# Changing a nanobody at its interface with an SCP domain protein

The target was an SCP domain-containing protein from Paracoccaceae: MSRVIIRRRGLSFLQDLMKKFVSVVVICLVAACSQPDAPKPDNPIVPSMPKGIVRTDGHRAVNVSVAGDAQCRALSASETGIALSQTNAVRAQAGLSSLRGNAKLQKAAQQQACDMARRGQMDHRGVASTGPGMRVKQLGYTPRITAENIAAGASSIFDLNGALREWSSSAKHRENIVIPQLQDMGIGHALSADGRFAYWSVVYSAPR

The starting binder was a nanobody of 112 residues: EVQLVESGGGLVQAGGSLRLSCVASGITISSQFMAWYRQPPGNERDWVATIIEGDSSYADSVKGRFTVSRDNAKNTLYLQMNSLEPEDTATYYCWDFDNYIWGQGTLVTVSS

Co-folded model of the target and the binder:
């Protein structure tokens, strides 16, 4: 007589599992920085000019390593070729056209990687620039759109493939890779003064 | 030791002109990535103009009025400033992107 009271726990358990669907969103939150304030008080009526779009991966300035004389060696043609090929594989999966290597973007990215390593900070701002849009303009590139991804980590394990994998697997970084209007790319690398941390910067852009 | 020394600043009337000089020592500037910046009183340092190899680039606020150039024989970077406005009042600095060196600055005051 006691065998008839077997409960349907399996069905109730499945319904409870369905309530957990919302639970796992591991989001590297883009820093929700407010847009710059309204224009300066002494500039109330200026014609709006089309401006180049600048996008970052949302990394705020953060201390990573000791400041000092960084080890700022440009990537080889082989290394930049790998970066370009893997970035273009991500774009092809999204149905987008390939990017080209660009010497001005390459120099901009190398300058930013070196700047970060010298300061020991991950930062989209540079010591002499407000961001990637300014850096490419300083090099004579006239951008219609500029985007930048940065990364840092222990140099013993965080190599080129590590940086490329981080950028392709993180939603916010990947959004910069798959901007349809992009045409050109450059990538830079540096080591901290003590050689213990690697800094990576990649800039994507399209000319006007 | 690498040094950059600016000169040629001074007081000038609006609409006037000045030429700033930045003399480099300890480096050869002919192939360097260099720039002029300016710091208005009480403000942050702003980019003005860049020179690299055969190219130059300008901030929008100075395009058509300012010209960056260099004299390799004198190891000197120049900034020719024409049609000066009171808003151009600042301390002007030269910068070497390759060596991460600032000059000491030269003050330009444009009176109305």
């Amino acid at each position: 007589m006691s065998r008839v009271i077997i409960r349907r726990r399996g069905l109730s358990f499945l319904q409870d599992l369905m309530k957990k669907f919302v639970s796992v969103v591991v989001i590297c939150l883009v820093a929700a920085c407010s847009q710059p304030d309204a224009p300066k008080p002494d500039n109330p009526i200026v014609p709006s000019m089309p401006k180049g779009i600048v996008r970052t991966d949302g990394h705020r300035a953060v201390n990573v390593s000791v400041a000092g004389d960084a080890q700022c060696r440009a990537l080889s043609a082989s290394e930049t070729g790998i970066a370009l090929s893997q970035t273009n594989a991500v774009r092809a999966q999204a149905g987008l056209s390939s990017l080209r290597g660009n010497a001005k973007l390459q120099k901009a990215a190398q300058q930013q990687a070196c700047d970060m390593a010298r300061r020991g900070q991950m930062d989209h701002r540079g010591v002499a620039s407000t961001g990637p849009g300014m850096r490419v303009k300083q090099l004579g590139y006239t951008p219609r759109i500029t985007a930048e991804n940065i990364a840092a980590g222990a140099s013993s394990i965080f190599d080129l493939n590590g940086a490329l994998r981080e950028w392709s697997s993180s939603a916010k970084h990947r959004e910069n890779i798959v901007i349809p209007q992009l045409q050109d790319m450059g990538i830079g690398h540096a080591l901290s003064a003590d050689g213990r941390f690697a800094y990576w910067s990649v800039v994507y852009s399209a000319p006007r | 030791e690498v040094q950059l020394v600016e000169s040629g600043g001074g007081l000038v009337q609006a609409g006037g002109s000045l030429r700033l000089s930045c003399v480099a020592s300890g480096i050869t500037i002919s192939s360097q990535f260099m720039a002029w910046y300016r710091q208005p009183p009480g403000n942050e340092r702003d980019w003005v103009a860049t020179i690299i190899e055969g190219d130059s680039s300008y901030a929008d606020s100075v395009k058509g009025r300012f010209t960056v150039s260099r004299d390799n024989a004198k190891n000197t970077l120049y900034l020719q400033m024409n049609s000066l406005e009171p808003e151009d009042t600042a301390t002007y600095y030269c910068w070497d992107f390759d060596n991460y060196i600032w000059g000491q600055g030269t003050l330009v005051t444009v009176s109305s």

The site combined helical residues of the target, including Lys107, Gln111, Cys114, Asp115, Arg118, Met134, Lys137, Gln138 and Leu139, with the loop residues Val127, Ala128 and Gly140. The nanobody met it with all three CDR loops and part of its framework. Numbering runs sequentially along each chain, without an antibody numbering scheme.

All structures and shifts in binding described here were computed, and none was checked by experiment. Each trial was built on the best design so far, called the baseline, and compared with it.

## Trial 1: Ser57 to Pro

Changing Ser57 to Pro in CDR2 left predicted affinity about the same. Serine had only grazed the target's Lys137, Gln138 and Gly140, while proline rested against Gly140. With so little contact at stake, the position apparently tolerated a rigid ring. The starting design remained the baseline.

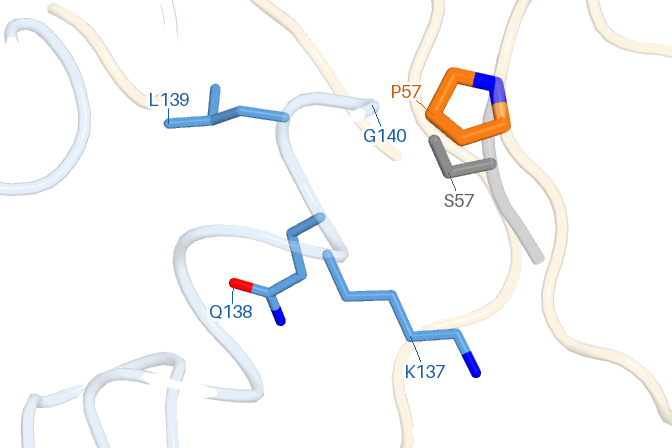
Ser57 to Pro near target Lys137 through Gly140, with the old side chain gray, the new one orange and target residues blue. The close-ups each come from a single predicted structure, whose polar contacts are dashed; the description keeps to bonds found in a majority of the models.

## Trial 2: Phe97 to Glu

With Phe97 changed to Glu in CDR3, predicted affinity was lower. The phenyl ring had lain against the target's Gln111 and Gln138, and the variant could not be placed reliably. Glutamine side chains can stack on a flat ring, a surface that a charged carboxylate probably could not replace. Phe97 stayed.

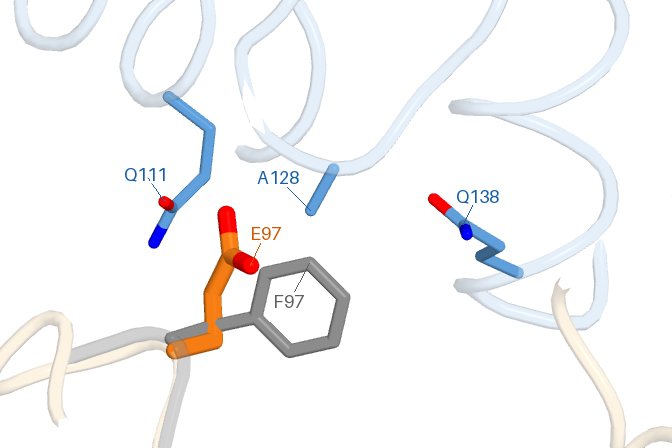
Phe97 to Glu near target Gln111, Ala128 and Gln138, with the variant overlaid on the earlier pose.

## Trial 3: Tyr100 to His

The change of Tyr100 to His, also in CDR3, scored below the baseline. Tyrosine had hydrogen-bonded to the backbone of target Gln111 and pressed against Asp115, Arg118 and Val127. The model left the variant's position uncertain, but a smaller, more polar ring may have covered this patch less well. The change was dropped.

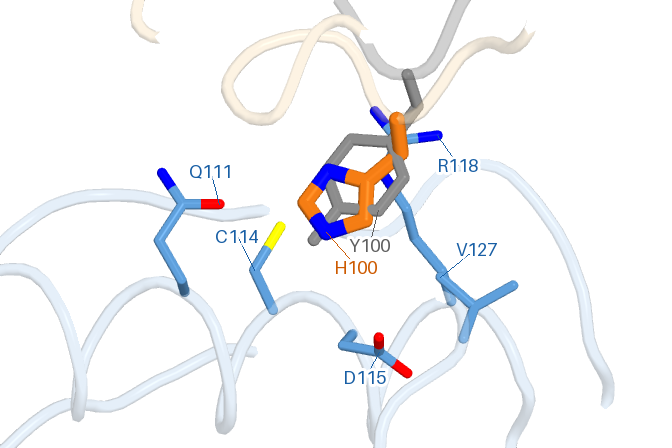
Tyr100 to His among target Gln111, Cys114, Asp115, Arg118 and Val127.

## Trial 4: Phe33 to Trp

Changing Phe33 to Trp in CDR1 gave a lower predicted affinity. Phenylalanine had sat against the target's Lys107 and Leu139, whereas tryptophan yielded no dependable model of the complex. Its double ring may have been too bulky for that space, and the baseline stood.

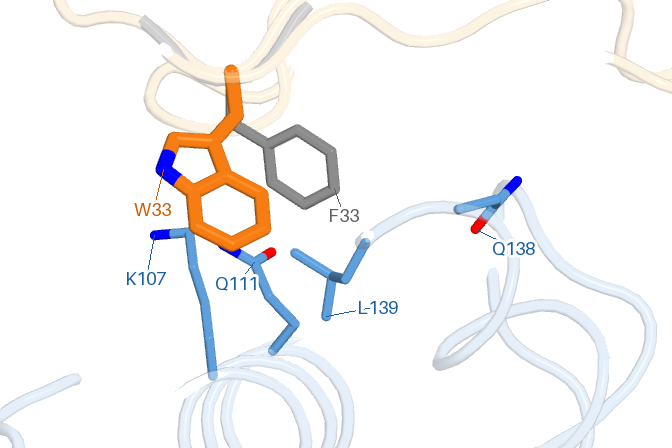
Phe33 to Trp near target Lys107, Gln111 and Leu139, with the variant overlaid on the earlier pose.

## Trial 5: Asp98 to Asn and Tyr100 to His

Together, Asp98 to Asn and Tyr100 to His scored below the baseline. Asp98 in CDR3 had formed a salt bridge with target Lys107, which a neutral amide cannot make. No clear binding arrangement emerged. Since His100 had already been unfavorable alone, the cost of removing the charge remained unknown. Neither change was kept.

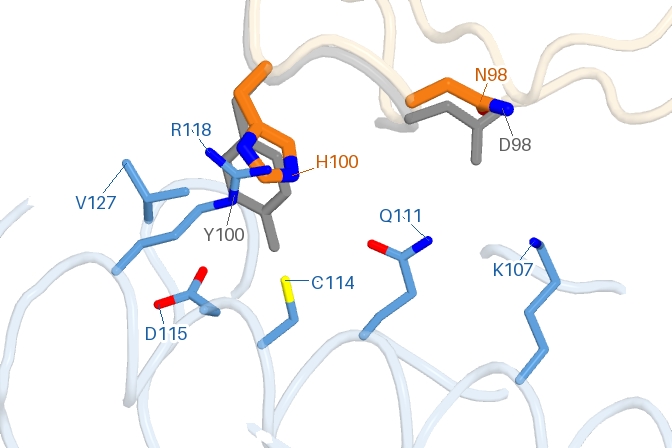
Asp98 to Asn and Tyr100 to His near target Lys107, Asp115 and Arg118, with the variant overlaid on the earlier pose.

## Trial 6: Tyr100 to Phe

Changing Tyr100 to Phe gave a higher predicted affinity. Removing the hydroxyl cost the hydrogen bond to the backbone of target Gln111, and the nanobody shifted on the site. The ring kept its contacts with Asp115 and Arg118 and exchanged Val127 for Cys114.

The hydrogen bond was evidently dispensable. A plain ring may have settled better against the helix, where the cysteine and the carbon stem of the arginine offer nonpolar surface. Phe100 entered the baseline.

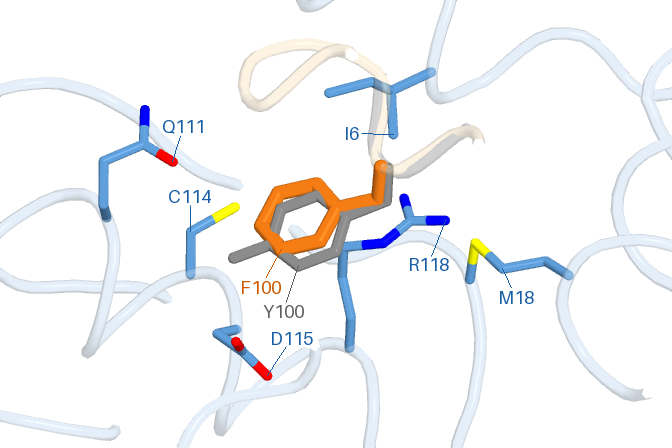
Tyr100 to Phe near target Gln111, Cys114, Asp115 and Arg118, with the old binder overlaid on the new pose.

## Trial 7: Phe33 to Met and Ser57 to Asn

Combining Phe33 to Met with Ser57 to Asn scored far above the baseline. In the Phe100 design, Phe33 had touched the target's Lys107, Gln111 and Leu139, and Ser57 had hydrogen-bonded to the backbone of Gly140. The binder moved again: Met33 lay against Gln138 and Leu139, while Asn57 bonded to the backbone of Gln138 and leaned on Gly140.

Flexible methionine may have fitted around the leucine better than a rigid ring, and asparagine's amide suits exposed backbone. Neither change was tested separately, so the credit belonged to the pair. Both were carried forward.

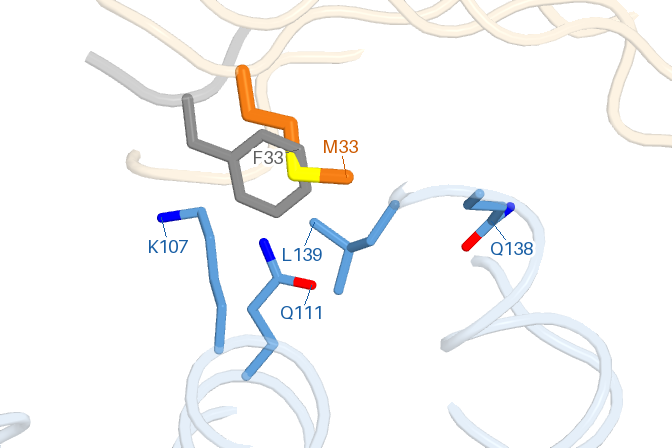
Phe33 to Met beside target Lys107, Gln111, Gln138 and Leu139.

## Trial 8: Asn57 to Met and Phe97 to Thr

Predicted affinity was lower after changing Asn57 to Met and Phe97 to Thr. Met57 touched the target's Leu139 and Gly140 but lacked asparagine's hydrogen bond to the Gln138 backbone. Thr97 only brushed Gln111, where the ring had rested on Gln138. The binder's Thr50 also lost contact with Gln138.

That retreat from one glutamine offered a plausible explanation, although either change could have been responsible. Both were discarded.

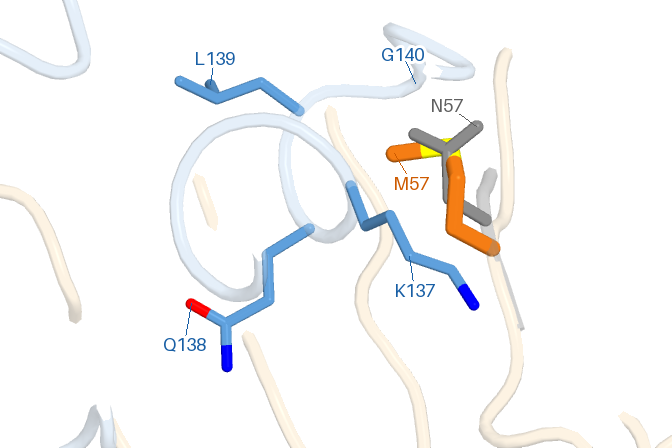
Asn57 to Met near target Lys137, Gln138, Leu139 and Gly140.

## Trial 9: Gln32 to His and Phe100 to Asp

The variant with Gln32 to His and Phe100 to Asp scored far below the baseline. Gln32 in CDR1 had made no lasting contact with the target, whereas Phe100 had covered Cys114, Asp115 and Arg118. The complex could not be modelled with confidence. Losing the ring was the likelier cause, though this trial could not separate the changes. The baseline was retained.

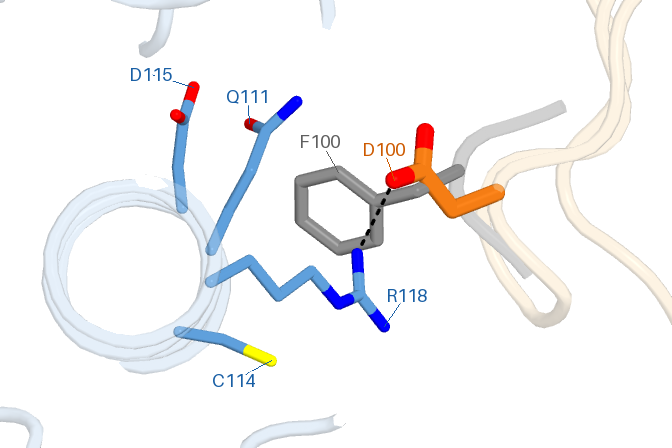
Phe100 to Asp near target Gln111, Cys114, Asp115 and Arg118.

## Trial 10: Phe97 to Arg and Phe100 to Asp

Changing Phe97 to Arg and Phe100 to Asp left predicted affinity far lower. Charged groups replaced both the ring on target Gln138 and the ring on Cys114, Asp115 and Arg118, and no reliable placement resulted. Charges are costly to strip of water, and these probably found no partners good enough to offset the lost packing. Both phenylalanines stayed.

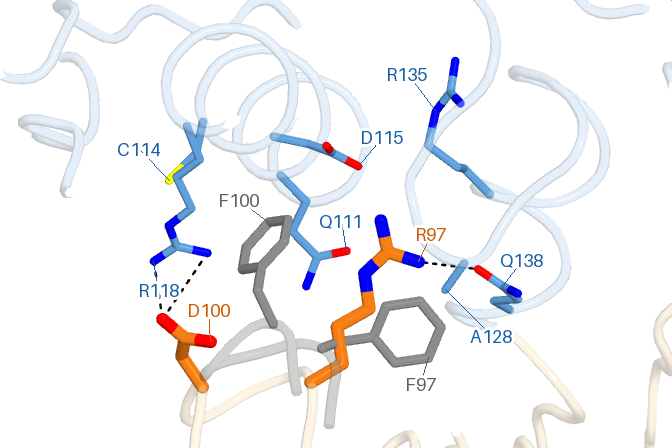
Phe97 to Arg and Phe100 to Asp near target Gln111, Asp115, Arg118 and Gln138.

## Trial 11: Met33 to Ser

The change of Met33 to Ser scored below the baseline. Serine hydrogen-bonded to target Lys107 but gave up methionine's packing on Gln138 and Leu139. As the nanobody repositioned, its Thr50 gained a hydrogen bond to the Gln138 backbone and its Ile52 reached Leu139. Meanwhile, its Asn57 lost the bond to that same backbone, and framework Glu44 lost a salt bridge with target Arg125.

The new contacts apparently did not make up for those lost, suggesting a preference for a longer, nonpolar side chain here. Met33 was kept.

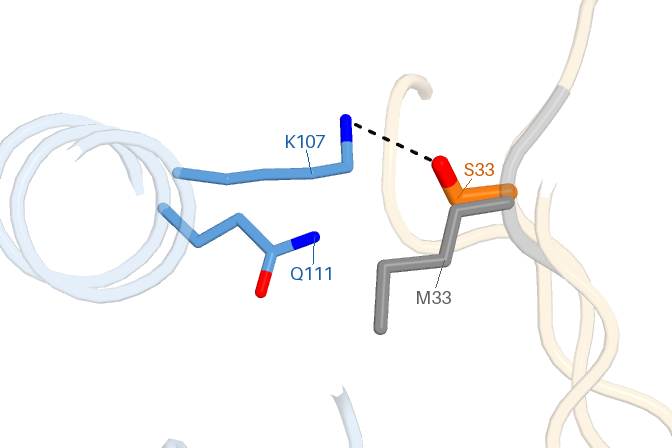
Met33 to Ser near target Lys107 and Gln111, with the old binder overlaid on the new pose.

## Trial 12: Phe100 to Leu

With Phe100 changed to Leu, predicted affinity was far lower. Leucine still touched target Arg118 but no longer reached Cys114 or Asp115, and the binder's Asn57 lost its hydrogen bond to the Gln138 backbone. Being hydrophobic was apparently not enough: along with the histidine result, this pointed to a need for a broad, flat, largely nonpolar ring. Phe100 remained.

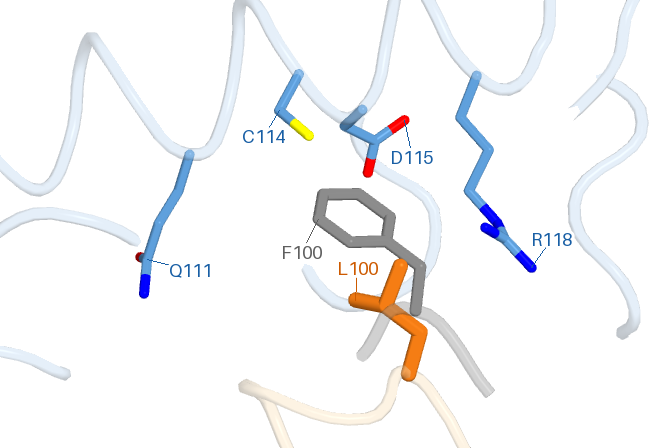
Phe100 to Leu beside target Gln111, Cys114, Asp115 and Arg118.

## Trial 13: Ile52 to Tyr

Changing Ile52 to Tyr in CDR2 scored above the baseline. Isoleucine had been touching only target Lys107, while tyrosine spanned both Lys107 and Leu139. An aromatic face suits the carbon chain of a lysine and the branches of a leucine, which may explain the gain.

The improvement came even though the binder's Glu44 lost its salt bridge with Arg125 and its Asn57 lost the hydrogen bond to Gln138, so neither seemed essential. Tyr52 joined the baseline.

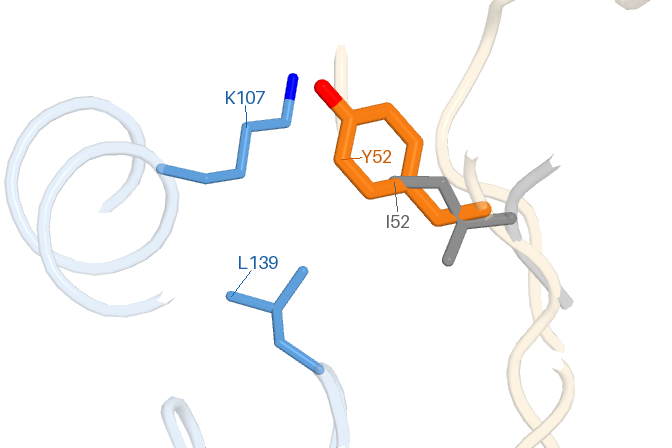
Ile52 to Tyr beside target Lys107 and Leu139.

## Trial 14: Tyr52 to Asp and Asn57 to Leu

Predicted affinity was far lower with Tyr52 to Asp and Asn57 to Leu. Tyr52 had covered the target's Lys107 and Leu139, and Asn57 had rested on Gly140. The variant had no trustworthy bound structure. Aspartate might have paired with the lysine, but it would be a poor neighbor for Leu139. The contribution of Leu57 was unresolved, and neither change was adopted.

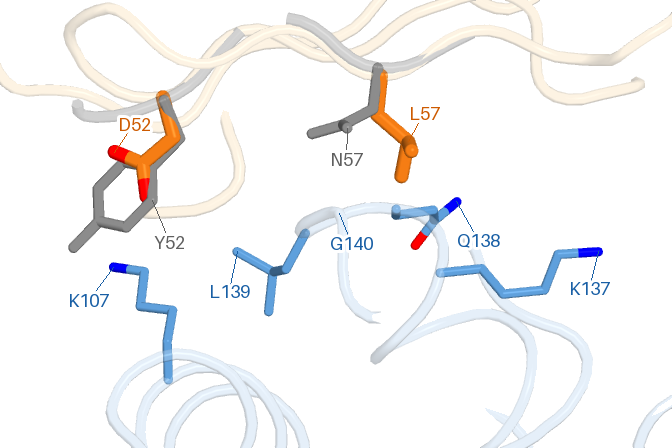
Tyr52 to Asp and Asn57 to Leu near target Lys107, Leu139 and Gly140, with the variant overlaid on the earlier pose.

## Trial 15: Phe100 to Asp

On its own, Phe100 to Asp scored far below the baseline. The ring that had lain on the target's Cys114, Asp115 and Arg118 was gone, and the binder's placement became uncertain. Despite the nearby arginine, aspartate offered little packing surface and may have been repelled by Asp115. This suggested that Asp100 could by itself account for the large drops in trials 9 and 10. The baseline was unchanged.

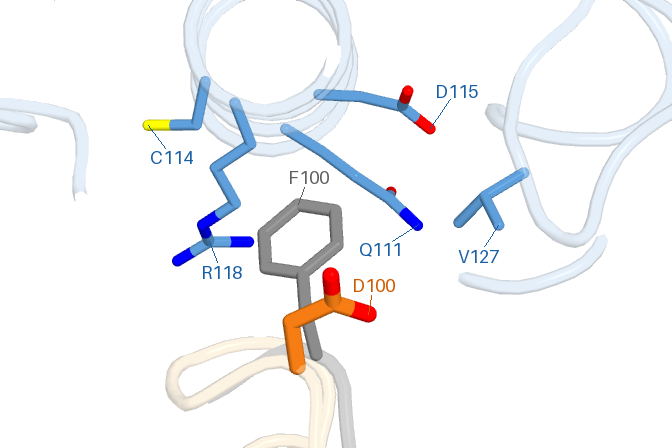
Phe100 to Asp among target Gln111, Cys114, Asp115, Arg118 and Val127.

## The resulting design

The best design came from trial 13 and carried Phe33 to Met, Ile52 to Tyr, Ser57 to Asn and Tyr100 to Phe. Its predicted affinity was far higher than that of the start, and its interface was modelled with confidence.

Its sequence was: EVQLVESGGGLVQAGGSLRLSCVASGITISSQMMAWYRQPPGNERDWVATIYEGDSNYADSVKGRFTVSRDNAKNTLYLQMNSLEPEDTATYYCWDFDNFIWGQGTLVTVSS

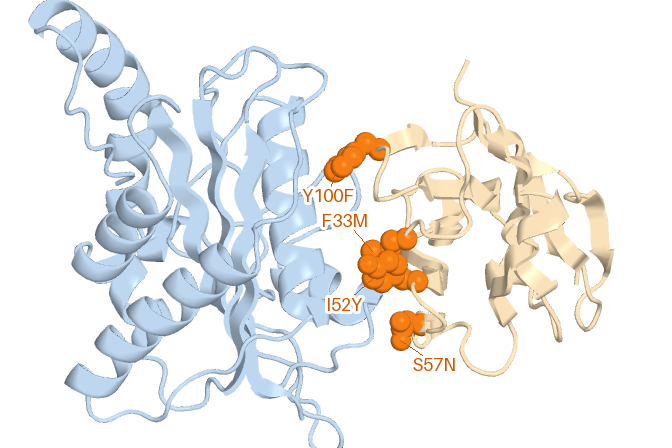
The whole final complex, with the target pale blue, the binder pale orange and the side chains that differ from the start as orange spheres.

## What this target wants from a binder

The predictions favored close packing on the target's helices. The clearest preference was for phenylalanine at binder position 100, against Cys114, Asp115 and Arg118. Tyrosine came next, while histidine, leucine and aspartate all fared poorly. Position 97 also favored keeping its ring against target Gln111 and Gln138.

Around target Lys107 and Leu139, the models preferred tyrosine at binder position 52 and a medium-sized nonpolar residue at 33. Met33 gained in company with Asn57, which ended up against target Gly140.

Other binder contacts were present at both start and finish but were never tested alone. Asp98 paired with target Lys107, Tyr37 hydrogen-bonded to Gln138 and the Ala128 backbone, Trp47 lay on Met134 and Gln138, Thr50 touched Gln138, and Trp95 covered Val127 and Ala128.

The predictions argued against replacing the binder's interface rings with charges, and against either tryptophan or serine at position 33. They also allowed giving up a hydrogen bond or salt bridge where an aromatic ring appeared to gain a better fit.